Designing a minibinder against a bacterial RNA methyltransferase domain

A tryptophan, the only one in the target, sits on a helix at the binding site, among other aromatic, aliphatic and charged side chains. The target is a bacterial RNA 2-O ribose methyltransferase substrate binding domain-containing protein, possibly just one domain of it, and the binder is a 63-residue miniprotein with two helices.

Target sequence: MISQSKLKYYSSLLQKKYRRDEKKFLVEGKKLVEEGLQQNRYPCEIIFITNEFKENNEEFIFSSLRNFQFEIIRTIDFNRLCDTQQPQGIVAVFQIPLNDEQPKLVSRKIIYLEEIADPGNLGTIIRTCDWFGYSQILLSKNCVELFNPKVIRASMGSLFHLSVSENVELPFLLSLKKLGFEILCSDLEGKIFSEIEKPEKVILCFSSEADGPSSALVAASDYQITIPKTCPTARQEGNAESLNVASASAILLNYFS

Starting binder: MSRRERERRRELNRLYQGILRYEKELRSEVREDIDDERQAGREDEDLRDAERFAEAQIERYAG

Structure prediction before any mutation:
Amino acid sequence: MISQSKLKYYSSLLQKKYRRDEKKFLVEGKKLVEEGLQQNRYPCEIIFITNEFKENNEEFIFSSLRNFQFEIIRTIDFNRLCDTQQPQGIVAVFQIPLNDEQPKLVSRKIIYLEEIADPGNLGTIIRTCDWFGYSQILLSKNCVELFNPKVIRASMGSLFHLSVSENVELPFLLSLKKLGFEILCSDLEGKIFSEIEKPEKVILCFSSEADGPSSALVAASDYQITIPKTCPTARQEGNAESLNVASASAILLNYFS
Amino acid sequence: MSRRERERRRELNRLYQGILRYEKELRSEVREDIDDERQAGREDEDLRDAERFAEAQIERYAG
């Protein structure tokens, strides 16, 4: 039986403040936990499971959890660790490694997300990057926290596959221009994306729909690029401005991949 | 139409076919995650709109 102080400690990680102070986060669900354990990007500290999960998942426990610390706890205690309303009966605690002051460059194709505040949009964009083969994402300050449970779920495990750095400032992007990177900023106006020659080294930037790119980001960019609303030769087509940022970004991510 | 223009049209057609395949896959995954029905419903509607956009572009750049 888990002690009340231990349960209180780990349940505090449902709050952003404690995730930040303790440098840990919670992952809920069999598929997501398995993904996190296999990728080993974030060290696993402990796993909590219910008796029902244990009885229904003996092969998984034997094969996937054998090298990790796990505890079987009562369902009533387990529910205090959950963000979801229909828990699967498994939650893992992962550690957030200490960050270097600057991100390490690991890709020729970098995604910069400016002030994406919606967890669903952030998670979906991370998933889309993974799908199209991007491996490095930089988040501005004021994005929703990467380790927010809703972001983790919306990414569908992709956050474990990618290099994602938080609180990256524009001077870092400008420093990459000296290494040959071009900065392309998505906006409602700009060069039509299909008319741009694909740079060998690129930073693709996406911003919130509400505000669009900041003036500082536009000034740092080599081009603003856009998805055209209509083709001049077509009669009536869909409207790109009706797409949310996660869906619009997928078009640009595919083109530049 | 020039050779360059025909190649660009074929490229765009393939791009939007790839987008449509991805959007259908993502929408299937969203439907399987029903923990927040209101958020899942909103995401499903957004993806349905994106699928219609991709379908229109596939037709626009056909042949």

All structures and binding outcomes here are computer predictions, not measurements. Each variant is built on and compared with the baseline, the best design so far. Substitutions always refer to the binder.

F53Y: keep or toss, going by predicted binding? Toss; binding is modelled as far worse. In the binder's second helix, Phe53 nestles among the target's Ile227, Ala240, Leu243 and Ile251. With tyrosine, no reliable bound arrangement emerges. This nonpolar patch probably offers the added hydroxyl little room and no good partner.

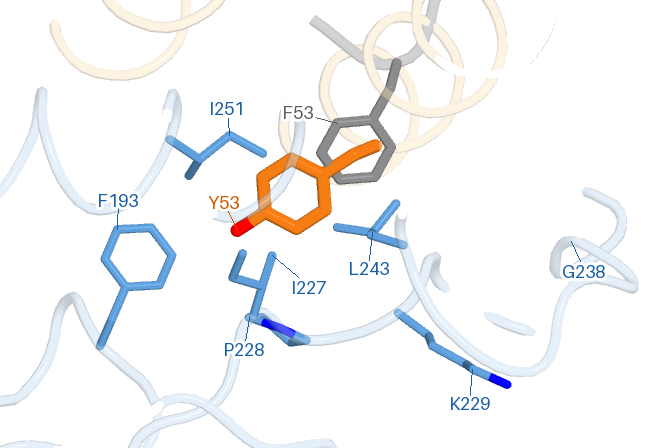
F53Y near target Ile227, Leu243 and Ile251, with the old side chain gray, the new one orange and target residues blue. These views use one predicted model apiece and draw its polar contacts as dashes; some don't hold up in repeat predictions, and the text doesn't count them.

Is E25F expected to enhance or reduce affinity? It is expected to reduce it greatly. Glu25, in the first helix, lies against the target's Trp131, and with phenylalanine the binder cannot be placed with confidence. A ring might seem a natural neighbour for tryptophan, and the contacts do not explain the loss.

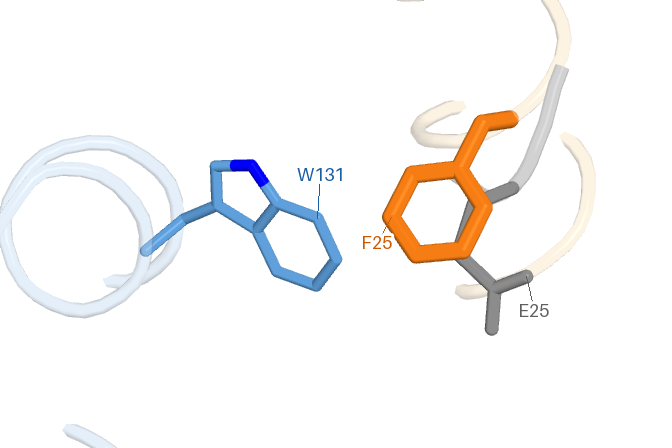
E25F beside target Trp131.

True or false: R60Y changes predicted binding very little. False; it improves. Near the end of the second helix, Arg60 touches the target's Cys231, whereas tyrosine rests against neighbouring Pro232. Aromatic rings often sit well on proline, which may help here. R60Y enters the baseline.

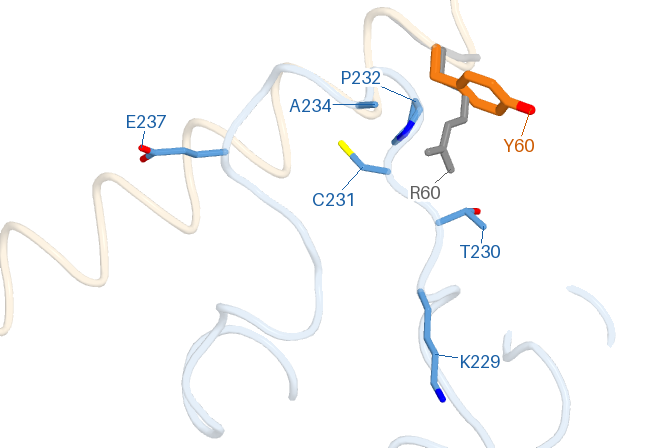
R60Y with target Cys231 and Pro232.

Does R52M cost anything in predicted binding? Yes, a great deal. Arg52, in the second helix, has no lasting contact with the target in this baseline, yet methionine leaves the complex without a dependable model. The contacts give no explanation, though the lost positive charge might matter near the target's Glu237.

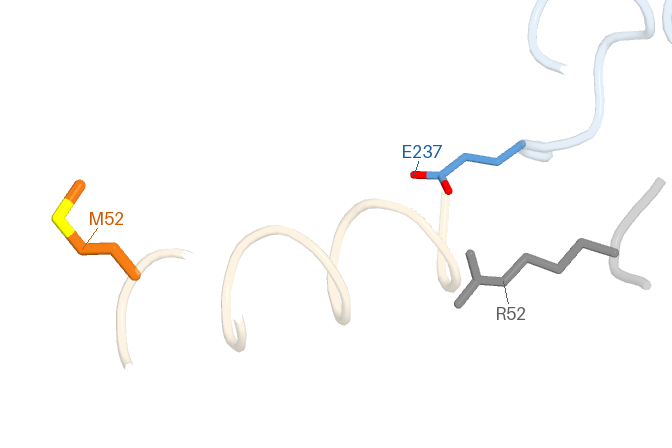
R52M, overlaid on the earlier design's pose, near target Glu237.

Y16W: keep or toss, as modelled? Toss; predicted binding falls sharply. Tyr16, in the first helix, leans on the target's Ile251, and the tryptophan variant finds no convincing way to dock. The larger ring system may not fit the available space.

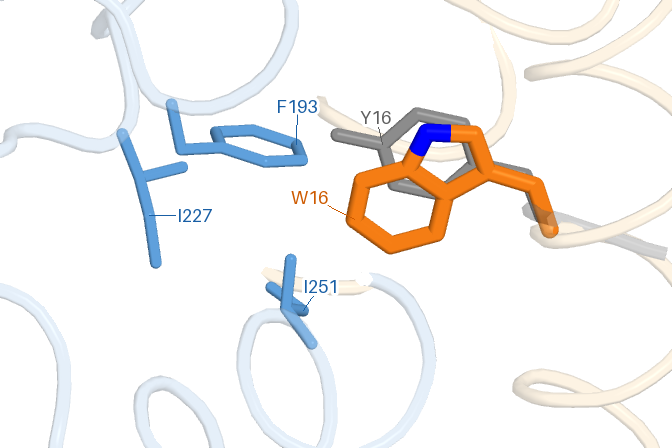
Y16W with target Phe193, Ile227 and Ile251.

Should L26Q be expected to raise or lower affinity? It is expected to lower it considerably. Leu26, in the first helix, meets the target's Met156. Glutamine instead hydrogen bonds to target Arg127, and the binder shifts, drawing its Ile19 away from target Phe132 and Asn254. New polar contacts, including a salt bridge from binder Asp33 to target Lys31, apparently cannot replace the nonpolar fit.

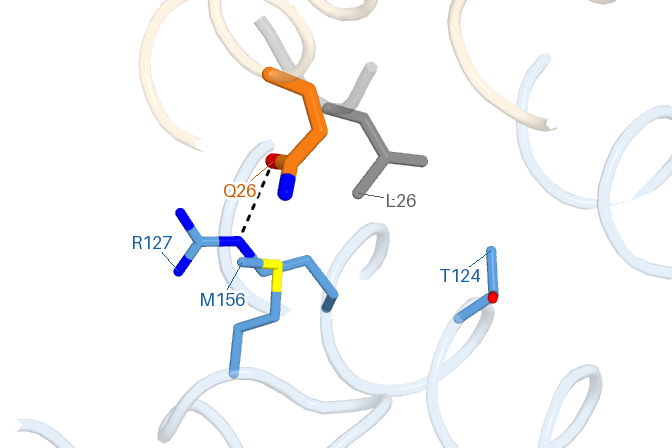
L26Q with target Thr124, Arg127 and Met156.

True or false: I19T/E23F leaves predicted binding much as it is. False; it gets better. In the first helix, Ile19 touches the target's Phe132, Ala250, Ile251 and Asn254. Threonine gives up Phe132, keeps Ala250 and Ile251, and hydrogen bonds to Asn254. One turn along, Glu23 has no regular partner, while phenylalanine covers Ala250. The binder also repositions, bringing its Leu15 against target Phe193 and Ile251. Either substitution or both could account for the gain, and both are carried forward.

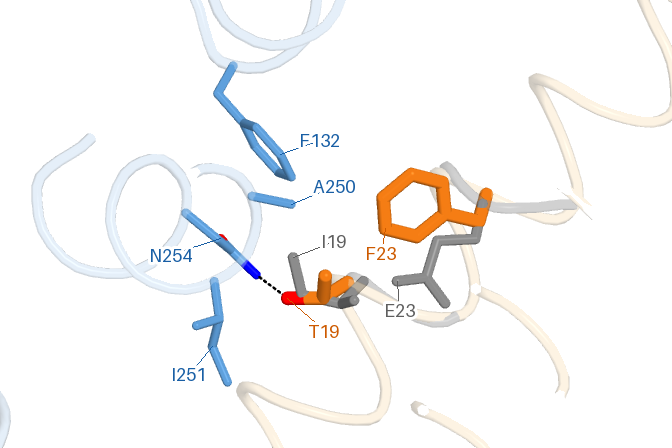
I19T/E23F with target Phe132, Ala250, Ile251 and Asn254.

Does T19A come at a cost in modelled binding? Yes, binding weakens. Alanine only grazes the target's Ala250 and Asn254, losing threonine's hydrogen bond to Asn254 and its contact with Ile251. The binder's Leu15 also loses its backbone hydrogen bond to Asn254 and its hold on Ile251. Threonine probably serves here through both its hydroxyl and its bulk.

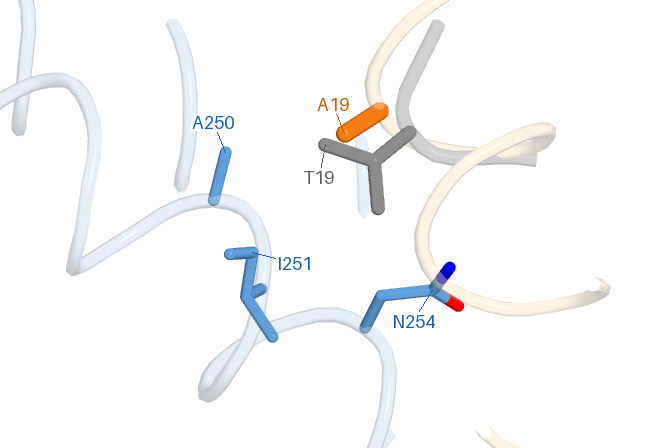
T19A with target Ala250, Ile251 and Asn254.

Q57M/Y60R: keep or toss, on predicted binding? Either; it is about the same. In the second helix, Gln57 hydrogen bonds to the target's Ser247, which methionine simply touches. Tyr60, now against target Ala234, reverts to an arginine that lies along Glu237. Since tyrosine helps earlier, the substitutions may offset each other, or its advantage may have faded in the shifted pose. The baseline retains Gln57 and Tyr60.

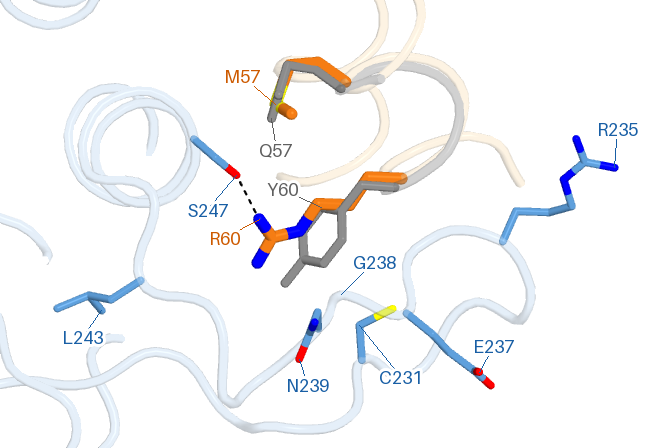
Q57M/Y60R with target Cys231, Glu237 and Ser247.

Is D33Y predicted to be affinity-enhancing or affinity-reducing? It is predicted to be reducing. Asp33, at the end of the first helix, forms a salt bridge with the target's Lys31. Tyrosine lies against Lys31 and Met156, while the binder's Leu26 loses Met156. Binder Asp36 takes over the pairing with Lys31, so the disturbed leucine contact may matter as well as the missing charge.

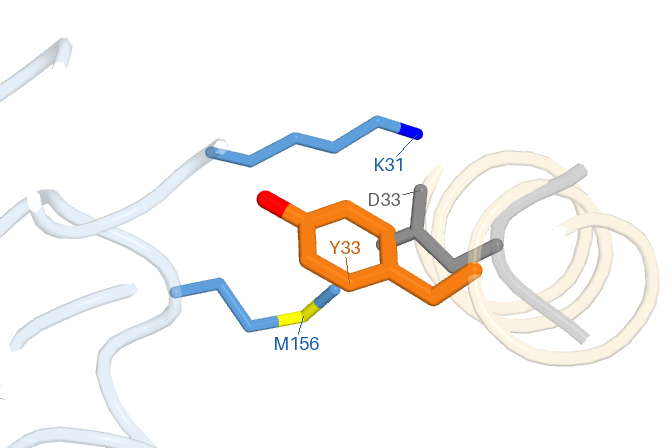
D33Y with target Lys31 and Met156.

True or false: E43L makes little difference to computed binding. False; it strengthens. Glu43, in the second helix, makes a backbone hydrogen bond to the target's Gln86, whereas leucine settles against Gly120. Glycine has no side chain, leaving a surface that a nonpolar group can plausibly cover. The binder shifts, its Tyr22 reaching target Ala250 and its Phe23 reaching Ser247, although its Tyr16 leaves Cys231. E43L joins the baseline.

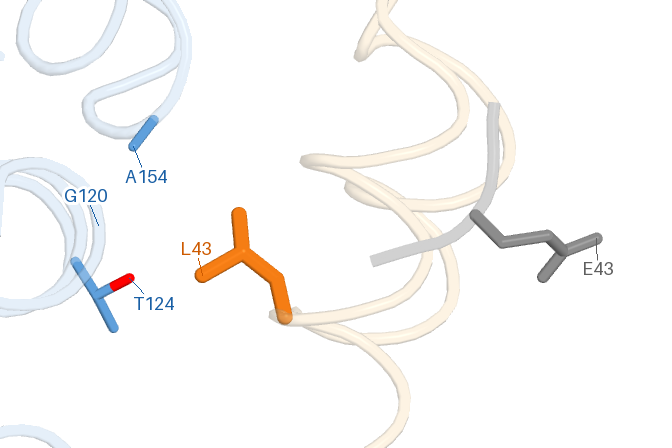
E43L, with the old binder overlaid on the new pose, near target Gly120, Thr124 and Ala154.

Does R8E sacrifice any predicted binding? No, it holds about level. Arg8, early in the first helix, touches the target's Ser194 and hydrogen bonds to its backbone. Glutamate keeps no consistent contact, which suggests that this peripheral bond contributes little. The baseline is unchanged.

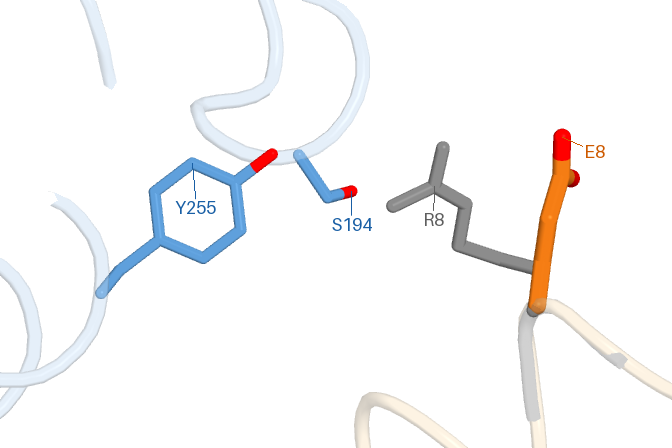
R8E with target Ser194 and Tyr255.

E29I: keep or toss, for modelled binding? Either; binding is essentially unaffected. Glu29, in the first helix, forms a salt bridge with the target's Arg127 and lies against Met156. Isoleucine retains only Met156. The salt bridge may be worth little, or a more nonpolar contact may compensate. Glu29 stays.

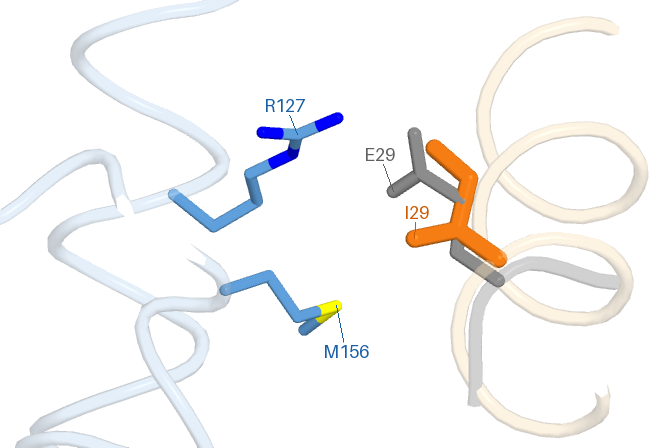
E29I with target Arg127 and Met156.

Is L26M/R52H expected to strengthen or weaken affinity? It is expected to weaken it severely. Leu26 sits against the target's Met156, but methionine only brushes that residue, Thr124 and Arg127. Arg52 by now forms a salt bridge with target Glu237, and histidine holds no partner. The binder moves, undoing the contacts of its Tyr22 with Ala250 and its Phe23 with Ser247. Both positions are sensitive in earlier variants, so neither substitution can be singled out.

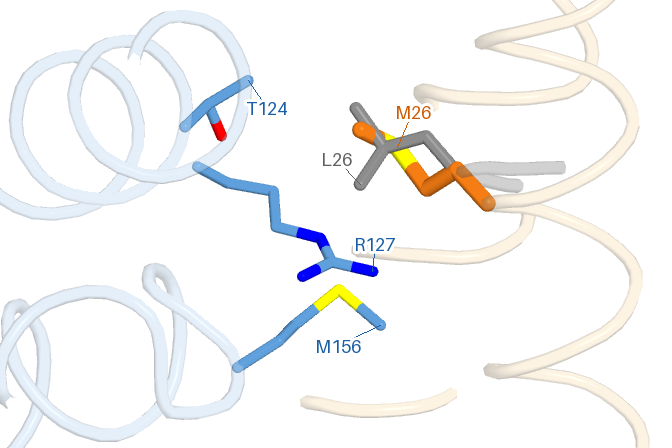
L26M with target Thr124, Arg127 and Met156.

True or false: E25D changes predicted binding very little. True. The shorter aspartate still reaches the target's Trp131, so glutamate's extra length seems unnecessary. Binder Asp36 comes close to the like-charged target Asp83, with no evident net penalty. Glu25 remains.

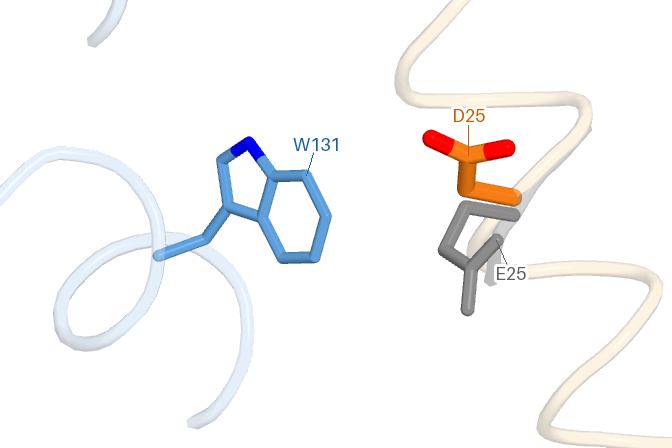
E25D beside target Trp131.

Does Y16V cost any computed binding? Yes, the loss is large. Valine fails to maintain Tyr16's contact with the target's Ile251, or any other, probably because it is too short. With tryptophan also faring badly, the position appears to need something close to tyrosine's size and shape.

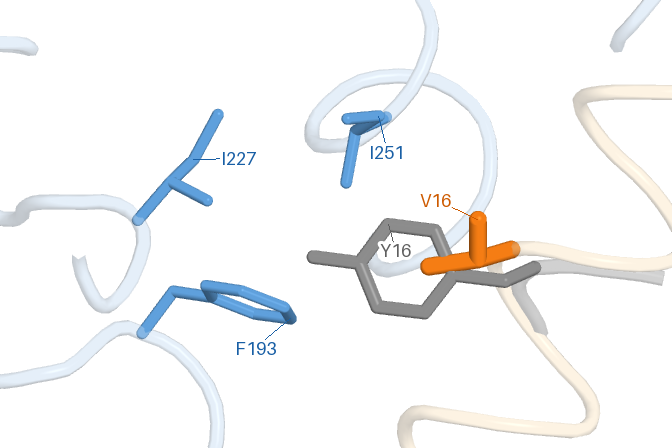
Y16V with target Phe193, Ile227 and Ile251.

E25Y: keep or toss, judging by the prediction? Either; binding is roughly unchanged. Tyrosine rests on the target's Trp131 as glutamate does, while binder Arg42 loses its salt bridge to target Asp118. A ring is therefore tolerated here. The contrast with phenylalanine could reflect the hydroxyl or the different baseline. Glu25 is retained.

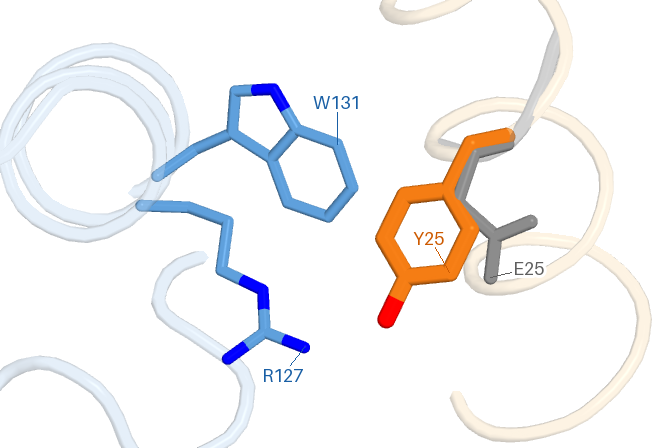
E25Y with target Arg127 and Trp131.

Is L43F expected to enhance or reduce affinity? It is expected to reduce it. Phenylalanine gives up leucine's contact with the target's Gly120 and makes a backbone hydrogen bond to Gln86, as the original glutamate does. The binder shifts, and its Tyr22 and Phe23 leave target Ala250 and Ser247, respectively. The ring may be too bulky for the spot that leucine fills.

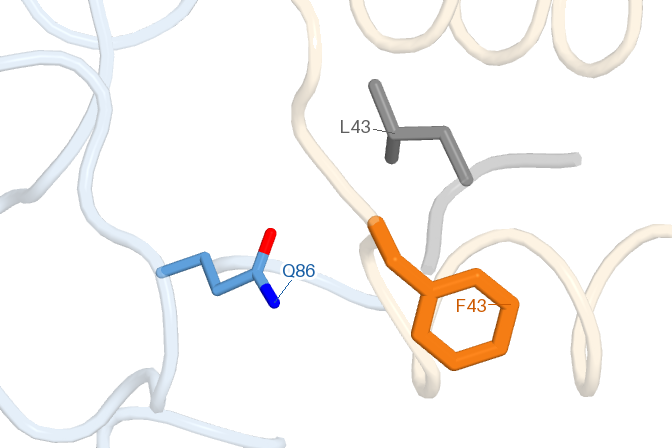
L43F, with the old binder overlaid on the new pose, near target Gln86.

The best design overall is I19T/E23F/E43L/R60Y. It is predicted to bind far better than the starting design, and its interface is modelled with confidence.

Final binder: MSRRERERRRELNRLYQGTLRYFKELRSEVREDIDDERQAGRLDEDLRDAERFAEAQIEYYAG

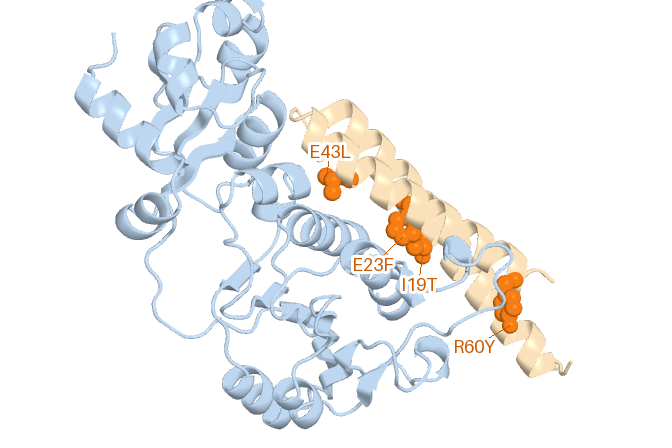
The whole final complex, with the target pale blue, the binder pale orange and side chains that differ from the start as orange spheres.

The predictions favor closely fitted side chains around the target's Ile251: phenylalanine at binder position 53, tyrosine at 16, and threonine at 19, which also hydrogen bonds to target Asn254. Phe23, tested only alongside Thr19, covers target Ser247 and Ala250. Binder Leu12 and Leu15 near target Phe193, and binder Tyr22 against target Thr128, Trp131 and Phe132, are part of the modelled interface but are never varied.

Elsewhere, the predictions favor leucine at 26 against the target's Met156, leucine at 43 against Gly120, and tyrosine at 60 by the loop around Cys231. They also favor keeping Asp33 opposite target Lys31 and Arg52 opposite target Glu237, while binder positions 8, 25 and 29 tolerate some change. They argue against a hydroxyl at 53, a much larger or smaller residue at 16, alanine at 19, glutamine at 26, methionine at 52, tyrosine at 33, and phenylalanine at 25 or 43.